# Fitting a minibinder to an ABM domain-containing protein

The binder covers a surface of helices, strands and loops on an ABM domain-containing protein from Pyrinomonadaceae, where hydrophobic side chains lie among charged ones. All structures and binding outcomes here are computed, and none comes from an assay.

Target sequence: MTNNKNIVLIARLKVKKDSVERAKQAALAIVEDSRAEKGCLNYDFHQAIDDESVFIWHETWENEAAIEAHGKSKHFDAFSRQIKDLIDEPLQITLTKMVSEKARINRV

Starting binder, 77 residues: MTDDERALELLRAISPELAEAYERGDDDDDDDLDARMLFEALKFYVRKPKVGVVAYAVAAGPPDDSSREAVERYLAR

Computed backbone of the complex, before any changes:
Amino acid sequence: MTNNKNIVLIARLKVKKDSVERAKQAALAIVEDSRAEKGCLNYDFHQAIDDESVFIWHETWENEAAIEAHGKSKHFDAFSRQIKDLIDEPLQITLTKMVSEKARINRV
Amino acid sequence: MTDDERALELLRAISPELAEAYERGDDDDDDDLDARMLFEALKFYVRKPKVGVVAYAVAAGPPDDSSREAVERYLAR
């Protein structure tokens, strides 16, 4: 049964060129804790192929309250302190809902 | 009021210095990037406060108690 309230959050962050490795490690450090949060259904962290300074998160949350709890978590607090001075452009966030039927892992 | 006007009011309440830097728009100002980052995060905050918590923390670091209360008080109006 598809839960129409689920929110897919797509975030994009560009960091300063000299900060790529530090930003990557700060983000990697919170992946497992984020996946373990109640209300986190998916949490994937990506680096752009064409620009290593660009990172993208693909996240699925049960509702906005789960997103709020994520933003107030101790692990996100630690991440935000580490990333603040590394950012080169304003963060982009897009909230979506899945309009296709439930996805399967695609095989090529 | 537009979301931009609300975000600017919040920016002034949180950091008058960054609000002034934002309005100057001087690329050579050390505060220019910080001001733009916080302003854009506050636009998310006025539209969707629960997601705005995430955007704010990325733009400015975790808010202290007074900054968080100021935003929450403004949004409750």
């Amino acid at each position: 049964m598809t839960n129409n309230k689920n929110i897919v959050l797509i975030a994009r962050l560009k960091v300063k060129k000299d900060s790529v490795e530090r930003a990557k490690q700060a983000a990697l450090a919170i992946v497992e804790d984020s996946r373990a949060e109640k209300g986190c259904l998916n949490y994937d962290f990506h680096q752009a192929i064409d620009d290593e300074s660009v990172f993208i998160w693909h996240e699925t949350w049960e509702n906005e309250a789960a997103i709020e709890a994520h933003g107030k978590s101790k692990h996100f607090d630690a991440f935000s302190r580490q990333i603040k001075d590394l950012i080169d452009e304003p963060l982009q966030i897009t909230l979506t809902k899945m309009v296709s039927e439930k996805a399967r892992i695609n095989r090529v | 009021m537009t979301d931009d006007e609300r975000a600017l009011e919040l920016l002034r309440a949180i950091s008058p210095e960054l609000a002034e830097a934002y309005e100057r728009g001087d690329d050579d100002d050390d505060d220019d990037l910080d001001a733009r980052m916080l302003f854009e995060a506050l636009k998310f905050y006025v539209r969707k406060p629960k997601v705005g918590v995430v955007a704010y923390a990325v733009a400015a670091g975790p808010p202290d108690d007074s900054s968080r209360e100021a935003v929450e008080r403004y949004l409750a109006r």

Mutations always belong to the binder. Each mutant is made from and compared with the reference, the best design so far, initially the starting binder.

## 1. A57N and A60R

In binder helix 4, A57 rests on target F76 and A60 grazes target K84. What do longer, polar side chains do here?

Prediction: Binding is about unchanged, and the reference stays. N57 hydrogen-bonds to the backbone of target G71 instead of resting on F76, perhaps an even trade. R60 still only brushes K84.

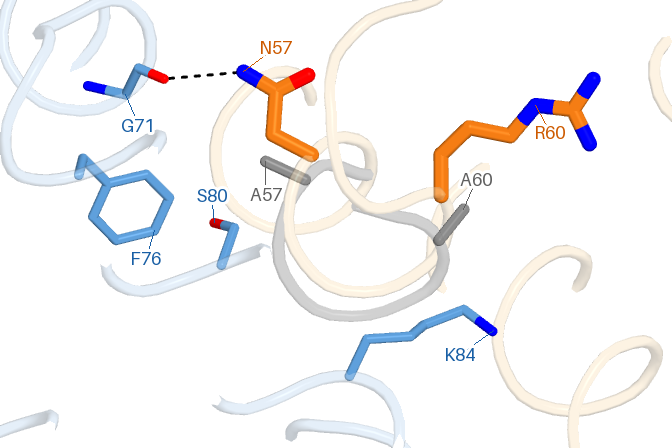
A57N and A60R near target G71, F76 and K84, with old side chains gray, new ones orange and target residues blue. In every panel, a dashed line is a polar contact in that particular model; the text follows the consensus of the predictions, so the two can differ.

## 2. L33V and A60F

L33, in binder helix 3, leans on target D88, while A60 skims target K84. What if the first shrinks and the second becomes aromatic?

Prediction: Much weaker binding is expected, and both mutations are dropped. No reliable bound arrangement emerges, so contacts cannot explain the loss.

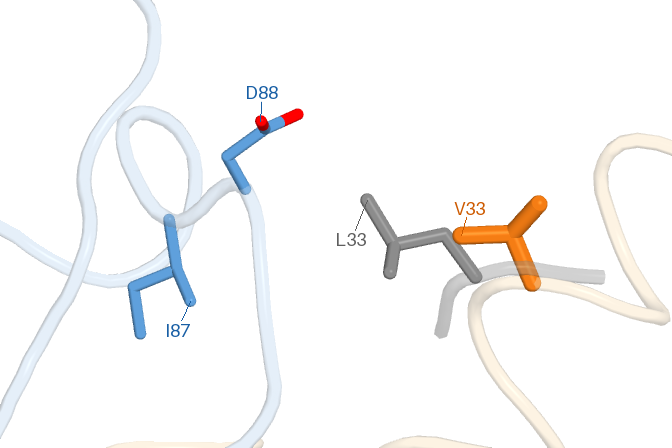
L33V beside target I87 and D88.

## 3. V54R and A60E

Binder V54, in helix 4, sits against target F76, and A60 lies at the edge of target K84. How do charges fare here?

Prediction: Binding weakens, so neither is kept. R54 reaches target L9, H70 and F76 and forms a salt bridge with E59, while E60 hardly meets K84. Partly burying arginine may cost more than the bridge repays, though E60 could also contribute.

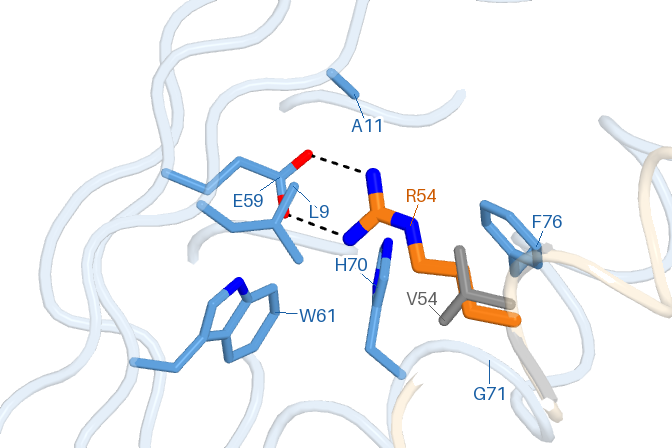
V54R among target L9, E59, H70 and F76.

## 4. E40D and A59V

E40, in binder helix 3, lies against target P90; A59, in helix 4, grazes target K84. What follows from shortening one and enlarging the other?

Prediction: The mutant binds more weakly and is set aside. D40 nearly loses P90, and V59 only skims target K84 and I87. The shorter acid may lack reach, but its effect is not isolated.

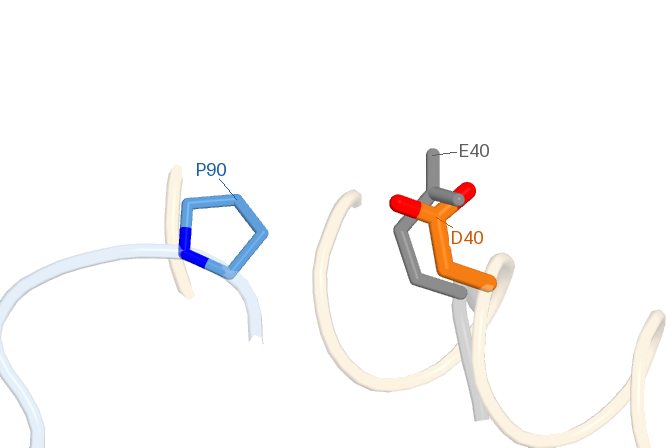
E40D next to target P90.

## 5. F44A, A55F and A57M

Binder F44, in helix 3, covers target I93. A55 brushes target L91 and I93, and A57 meets target F76. Can bulk move from helix 3 to helix 4?

Prediction: Binding falls sharply, and the reference stands. The complex is too uncertain to interpret, though uncovering I93 and crowding helix 4 are both plausible costs.

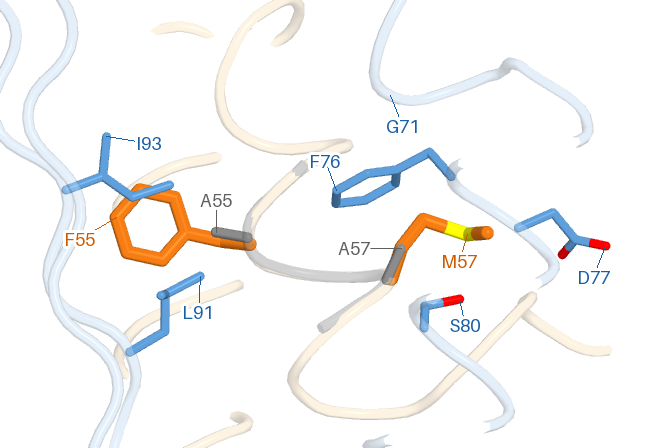
A57M and A55F near target F76, L91 and I93.

## 6. K50L, V54K and V58I

Binder loop residue K50 lies along target E64 and E68. In helix 4, V54 and V58 touch target F76, with V58 also reaching L91. What happens when the charge moves and position 58 grows?

Prediction: Far weaker binding rules out this combination. No dependable placement is found; a lysine facing hydrophobic F76 is one possible cause.

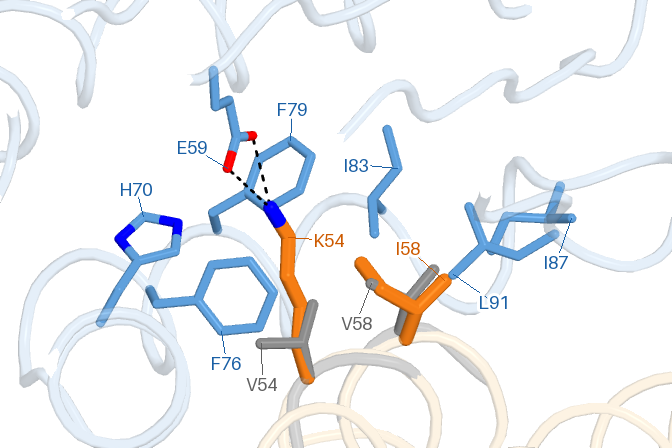
V58I and V54K near target E59, F76 and L91.

## 7. E72D

E72, in binder helix 5, makes only glancing contact with the target's K72. Does a shorter acid matter?

Prediction: Binding holds about level, and E72 stays. D72 has no lasting target contact, suggesting that the glancing one adds little in this design.

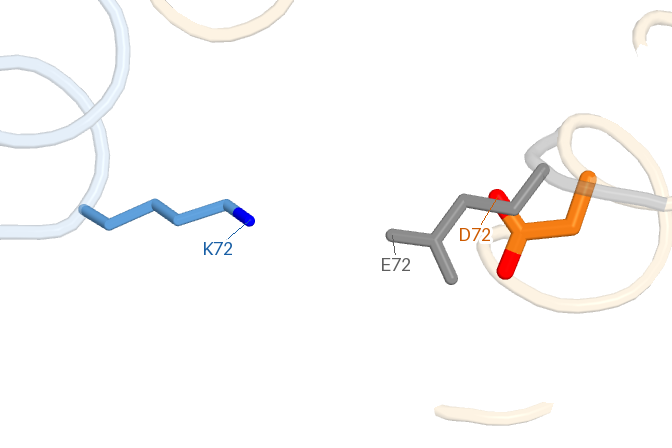
Binder E72D near target K72.

## 8. K50R, V54G and P62F

Binder K50 touches target E64 and E68, V54 meets target F76, and loop residue P62 rests on target D77 and R81. How does changing all three play out?

Prediction: Modelled binding is much weaker, and nothing carries forward. The binder cannot be placed with certainty. Glycine may destabilize helix 4, and losing proline may loosen the loop.

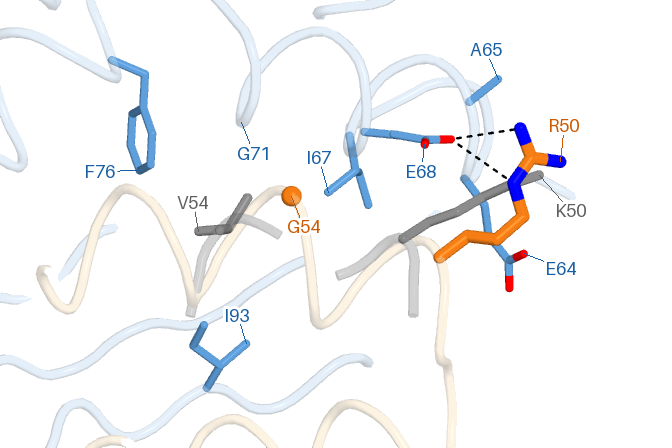
K50R and V54G near target E64, E68 and F76.

## 9. V53I

V53, in binder helix 4, lies over target G71 and K72. What does one more carbon do?

Prediction: There is little change in binding, so the reference remains. I53 touches target E68 and G71, apparently shifting the contact without improving it.

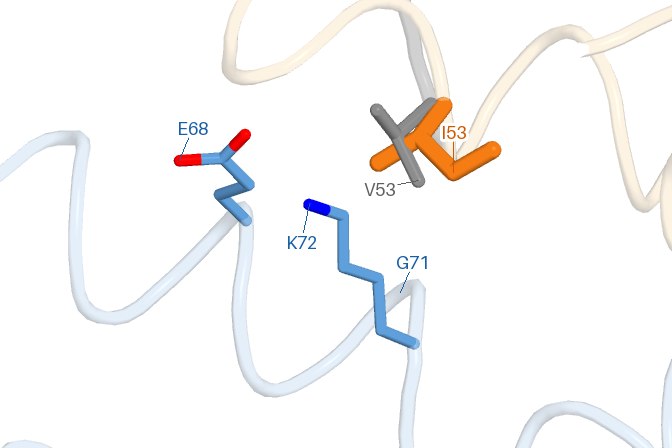
V53I beside target E68, G71 and K72.

## 10. E40Y, F44I and V58R

Binder E40 meets target P90, F44 covers target I93, and V58 contacts target F76 and L91. What comes of tyrosine, isoleucine and arginine in their places?

Prediction: Binding drops steeply, and all three are discarded. No trustworthy complex results, but arginine's charge seems a poor match for the hydrophobic neighbors of position 58.

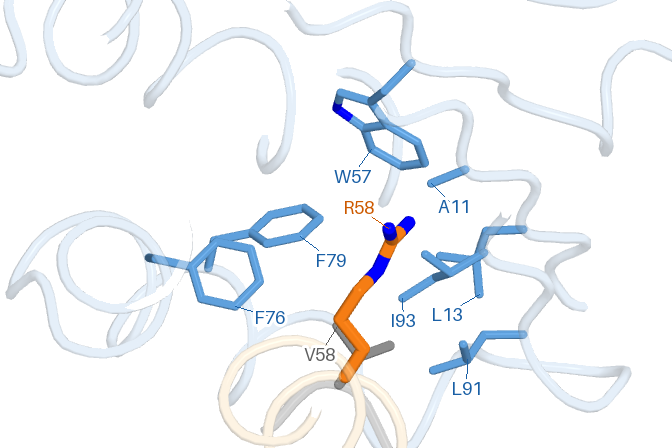
V58R among target L13, F76, F79 and L91.

## 11. E40A, A60L and G61N

Binder E40 rests on target P90. A60 grazes target K84, and loop residue G61 skims target S80 and K84. What if the first is trimmed and the others enlarged?

Prediction: This mutant binds far more weakly and is left behind. Its position on the target is unresolved. Lost P90 contact or a strained turn without glycine could contribute.

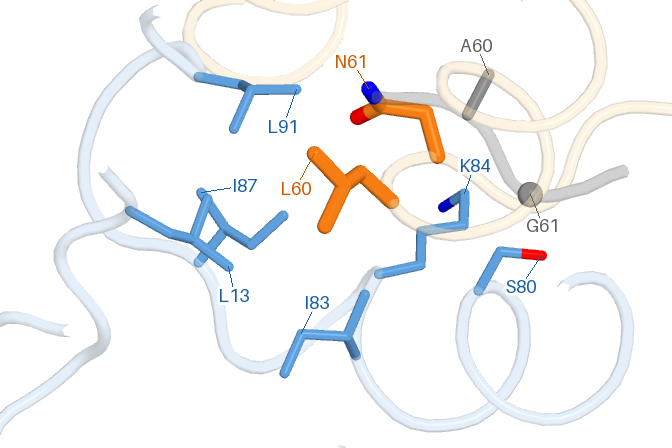
A60L and G61N, laid onto the earlier design's pose, near target S80, I83 and K84.

## 12. V51A, V54E and G61I

Binder loop residue V51 nestles against target I67, I93 and L95. V54 touches target F76, and G61 brushes target S80 and K84. How does replacing both valines and the glycine turn out?

Prediction: Expected binding is far weaker, leaving the reference in place. No convincing arrangement appears, possibly because hydrophobic cover is lost at both valine positions.

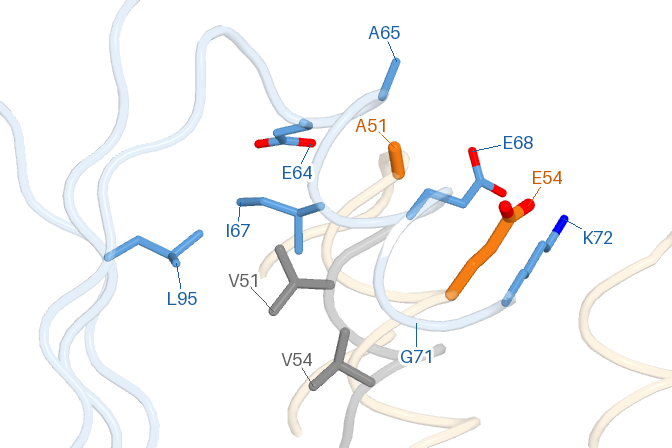
V54E and V51A, laid onto the earlier design's pose, near target I67, G71 and L95.

## 13. A57L, V58G and P62D

Binder A57 and V58 share target F76, V58 also meets L91, and P62 lies on target D77 and R81. What does reshaping this stretch do?

Prediction: A large loss of binding means none is retained. The docking is uncertain, though glycine would be expected to leave a gap beside F76 and L91.

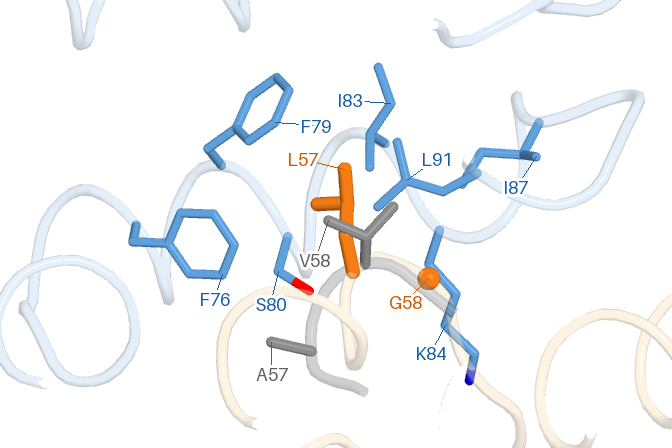
V58G and A57L near target F76, I83 and L91.

## 14. V53Y

Binder V53 sits over target G71 and K72. How does an aromatic ring compare?

Prediction: Binding is stronger, and this mutant becomes the reference. Y53 keeps both partners, while nearby contacts shift, with binder V51 gaining target E64 and losing I93. Glycine leaves the target helix exposed, so a flat ring may cover it and the neighboring lysine better than valine or isoleucine can.

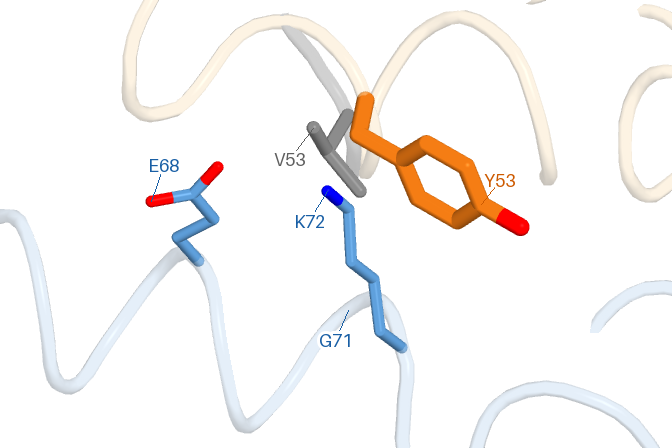
V53Y beside target E68, G71 and K72.

## 15. F44L and V58I

Binder F44 covers target I93, and V58 touches target F76 and L91. What do two conservative hydrophobic swaps bring?

Prediction: The pair strengthens binding and joins Y53 in the reference. L44 keeps I93, while I58 extends to target F79, S80 and I83 as well as F76 and L91. Binder D34 also gains a salt bridge with target K84. Fuller hydrophobic packing may help, although either mutation could be responsible.

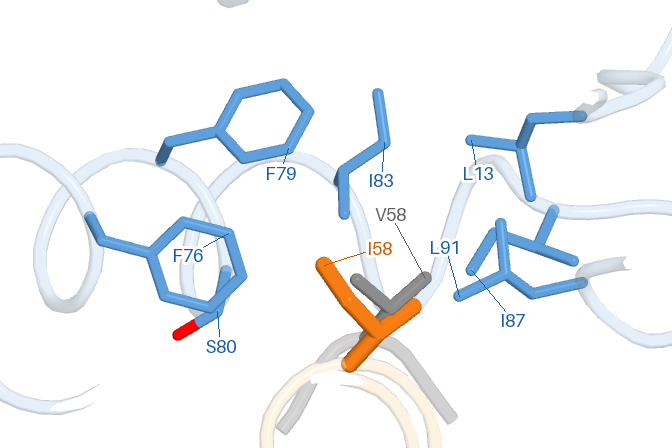
V58I among target F76, F79, S80, I83 and L91.

## 16. L44F

Binder L44 now rests on target I93. What happens if phenylalanine returns while I58 stays?

Prediction: Weaker binding follows, so L44 remains. F44 still touches I93, and binder V51 loses target E64. Leucine evidently suits this design better, though the contacts say little about why.

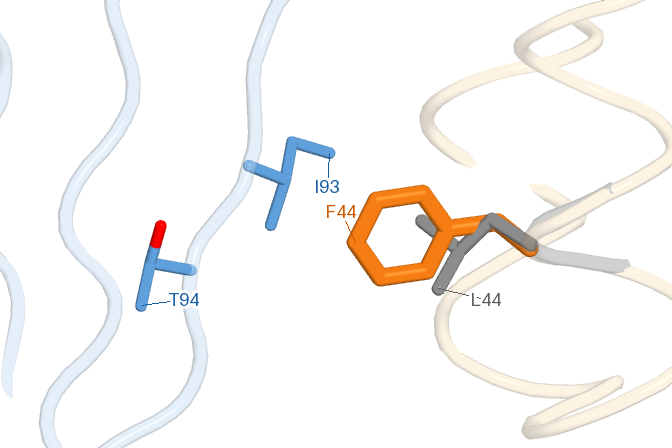
L44F next to target I93 and T94.

## 17. M37N, L44F and K48N

M37, in binder helix 3, lies on target I87 and P90, and L44 meets target I93. Loop residue K48 touches target L95 and forms a salt bridge with E64. What if two asparagines accompany the phenylalanine?

Prediction: Binding becomes much stronger, making this the new reference. N37 only skims target I87, E89 and P90. N48 keeps L95 without the bridge, F44 spans I93 and L95, and binder E72 gains a salt bridge with target K72. Since L44F alone weakens predicted binding, the gain appears to need one or both asparagines, which may let the binder settle differently.

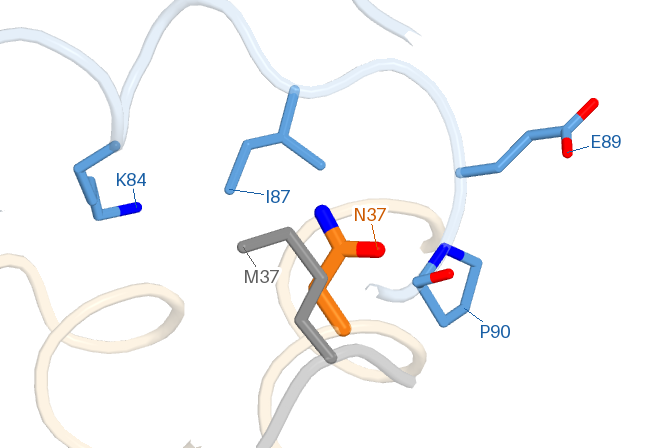
M37N near target I87, E89 and P90.

## 18. A55I and E72D

Binder A55 lightly touches target L91 and I93, and binder E72 now pairs with target K72. What results from enlarging the alanine and shortening the acid?

Prediction: The mutant is dropped, with far weaker binding. I55 presses on L91 and I93, while D72 loses the salt bridge. Crowding could be the cause, but so could the lost bridge, which was absent when E72D was tried alone.

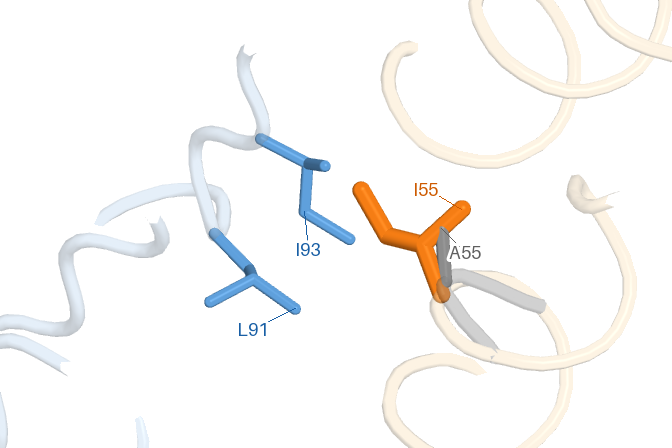
A55I against target L91 and I93.

## 19. L33F, D34N and R36M

In binder helix 3, L33 leans on target D88, D34 forms a salt bridge with target K84, and R36 grazes target P90. What does trading charge for hydrophobic surface do?

Prediction: Binding stays much the same, as does the reference. F33 spreads over target I87, D88 and E89, and M36 settles on P90, while N34 only brushes K84. The added packing may offset the lost bridge.

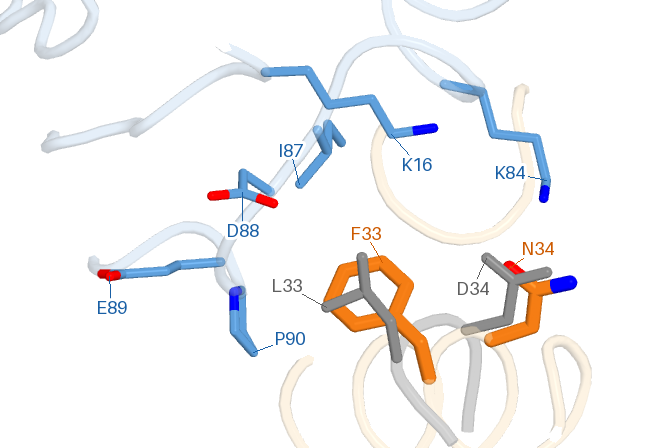
L33F and D34N near target K84, I87, D88 and E89.

## What does this target want from a binder?

The best design is mutant 17, which differs from the start by M37N, K48N, V53Y and V58I. Its predicted binding is much stronger, and its interface is modelled with confidence.

Final binder: MTDDERALELLRAISPELAEAYERGDDDDDDDLDARNLFEALKFYVRNPKVGYVAYAIAAGPPDDSSREAVERYLAR

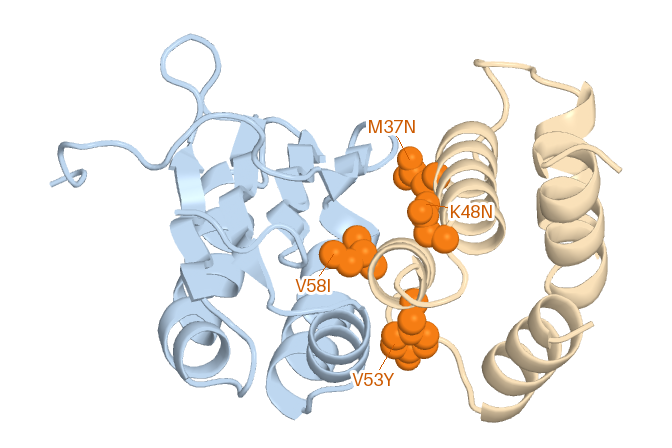
The whole final complex, with the target pale blue, the binder pale orange and side chains that differ from the start as orange spheres.

The predictions favor a hydrophobic face on binder helix 4: V54 and A57 against target F76, and I58 among target F76, F79, I83 and L91. Beside these, an aromatic Y53 covers target G71 and K72. Binder V51 meets target I67, and a large hydrophobic residue at 44 covers target I93, with the choice of leucine or phenylalanine depending on the surrounding design.

At the edges, the models favor the asparagine pair at binder 37 and 48 and retain E40 on target P90. Salt bridges join binder D34 to target K84 and binder E72 to target K72, though neither is shown to be essential.

The predictions argue against charge or glycine at binder 54 and 58, bulk at 55, and replacing G61 or P62. Those warnings all come from combined mutations, so individual blame is uncertain. Added contacts alone do not ensure stronger predicted binding.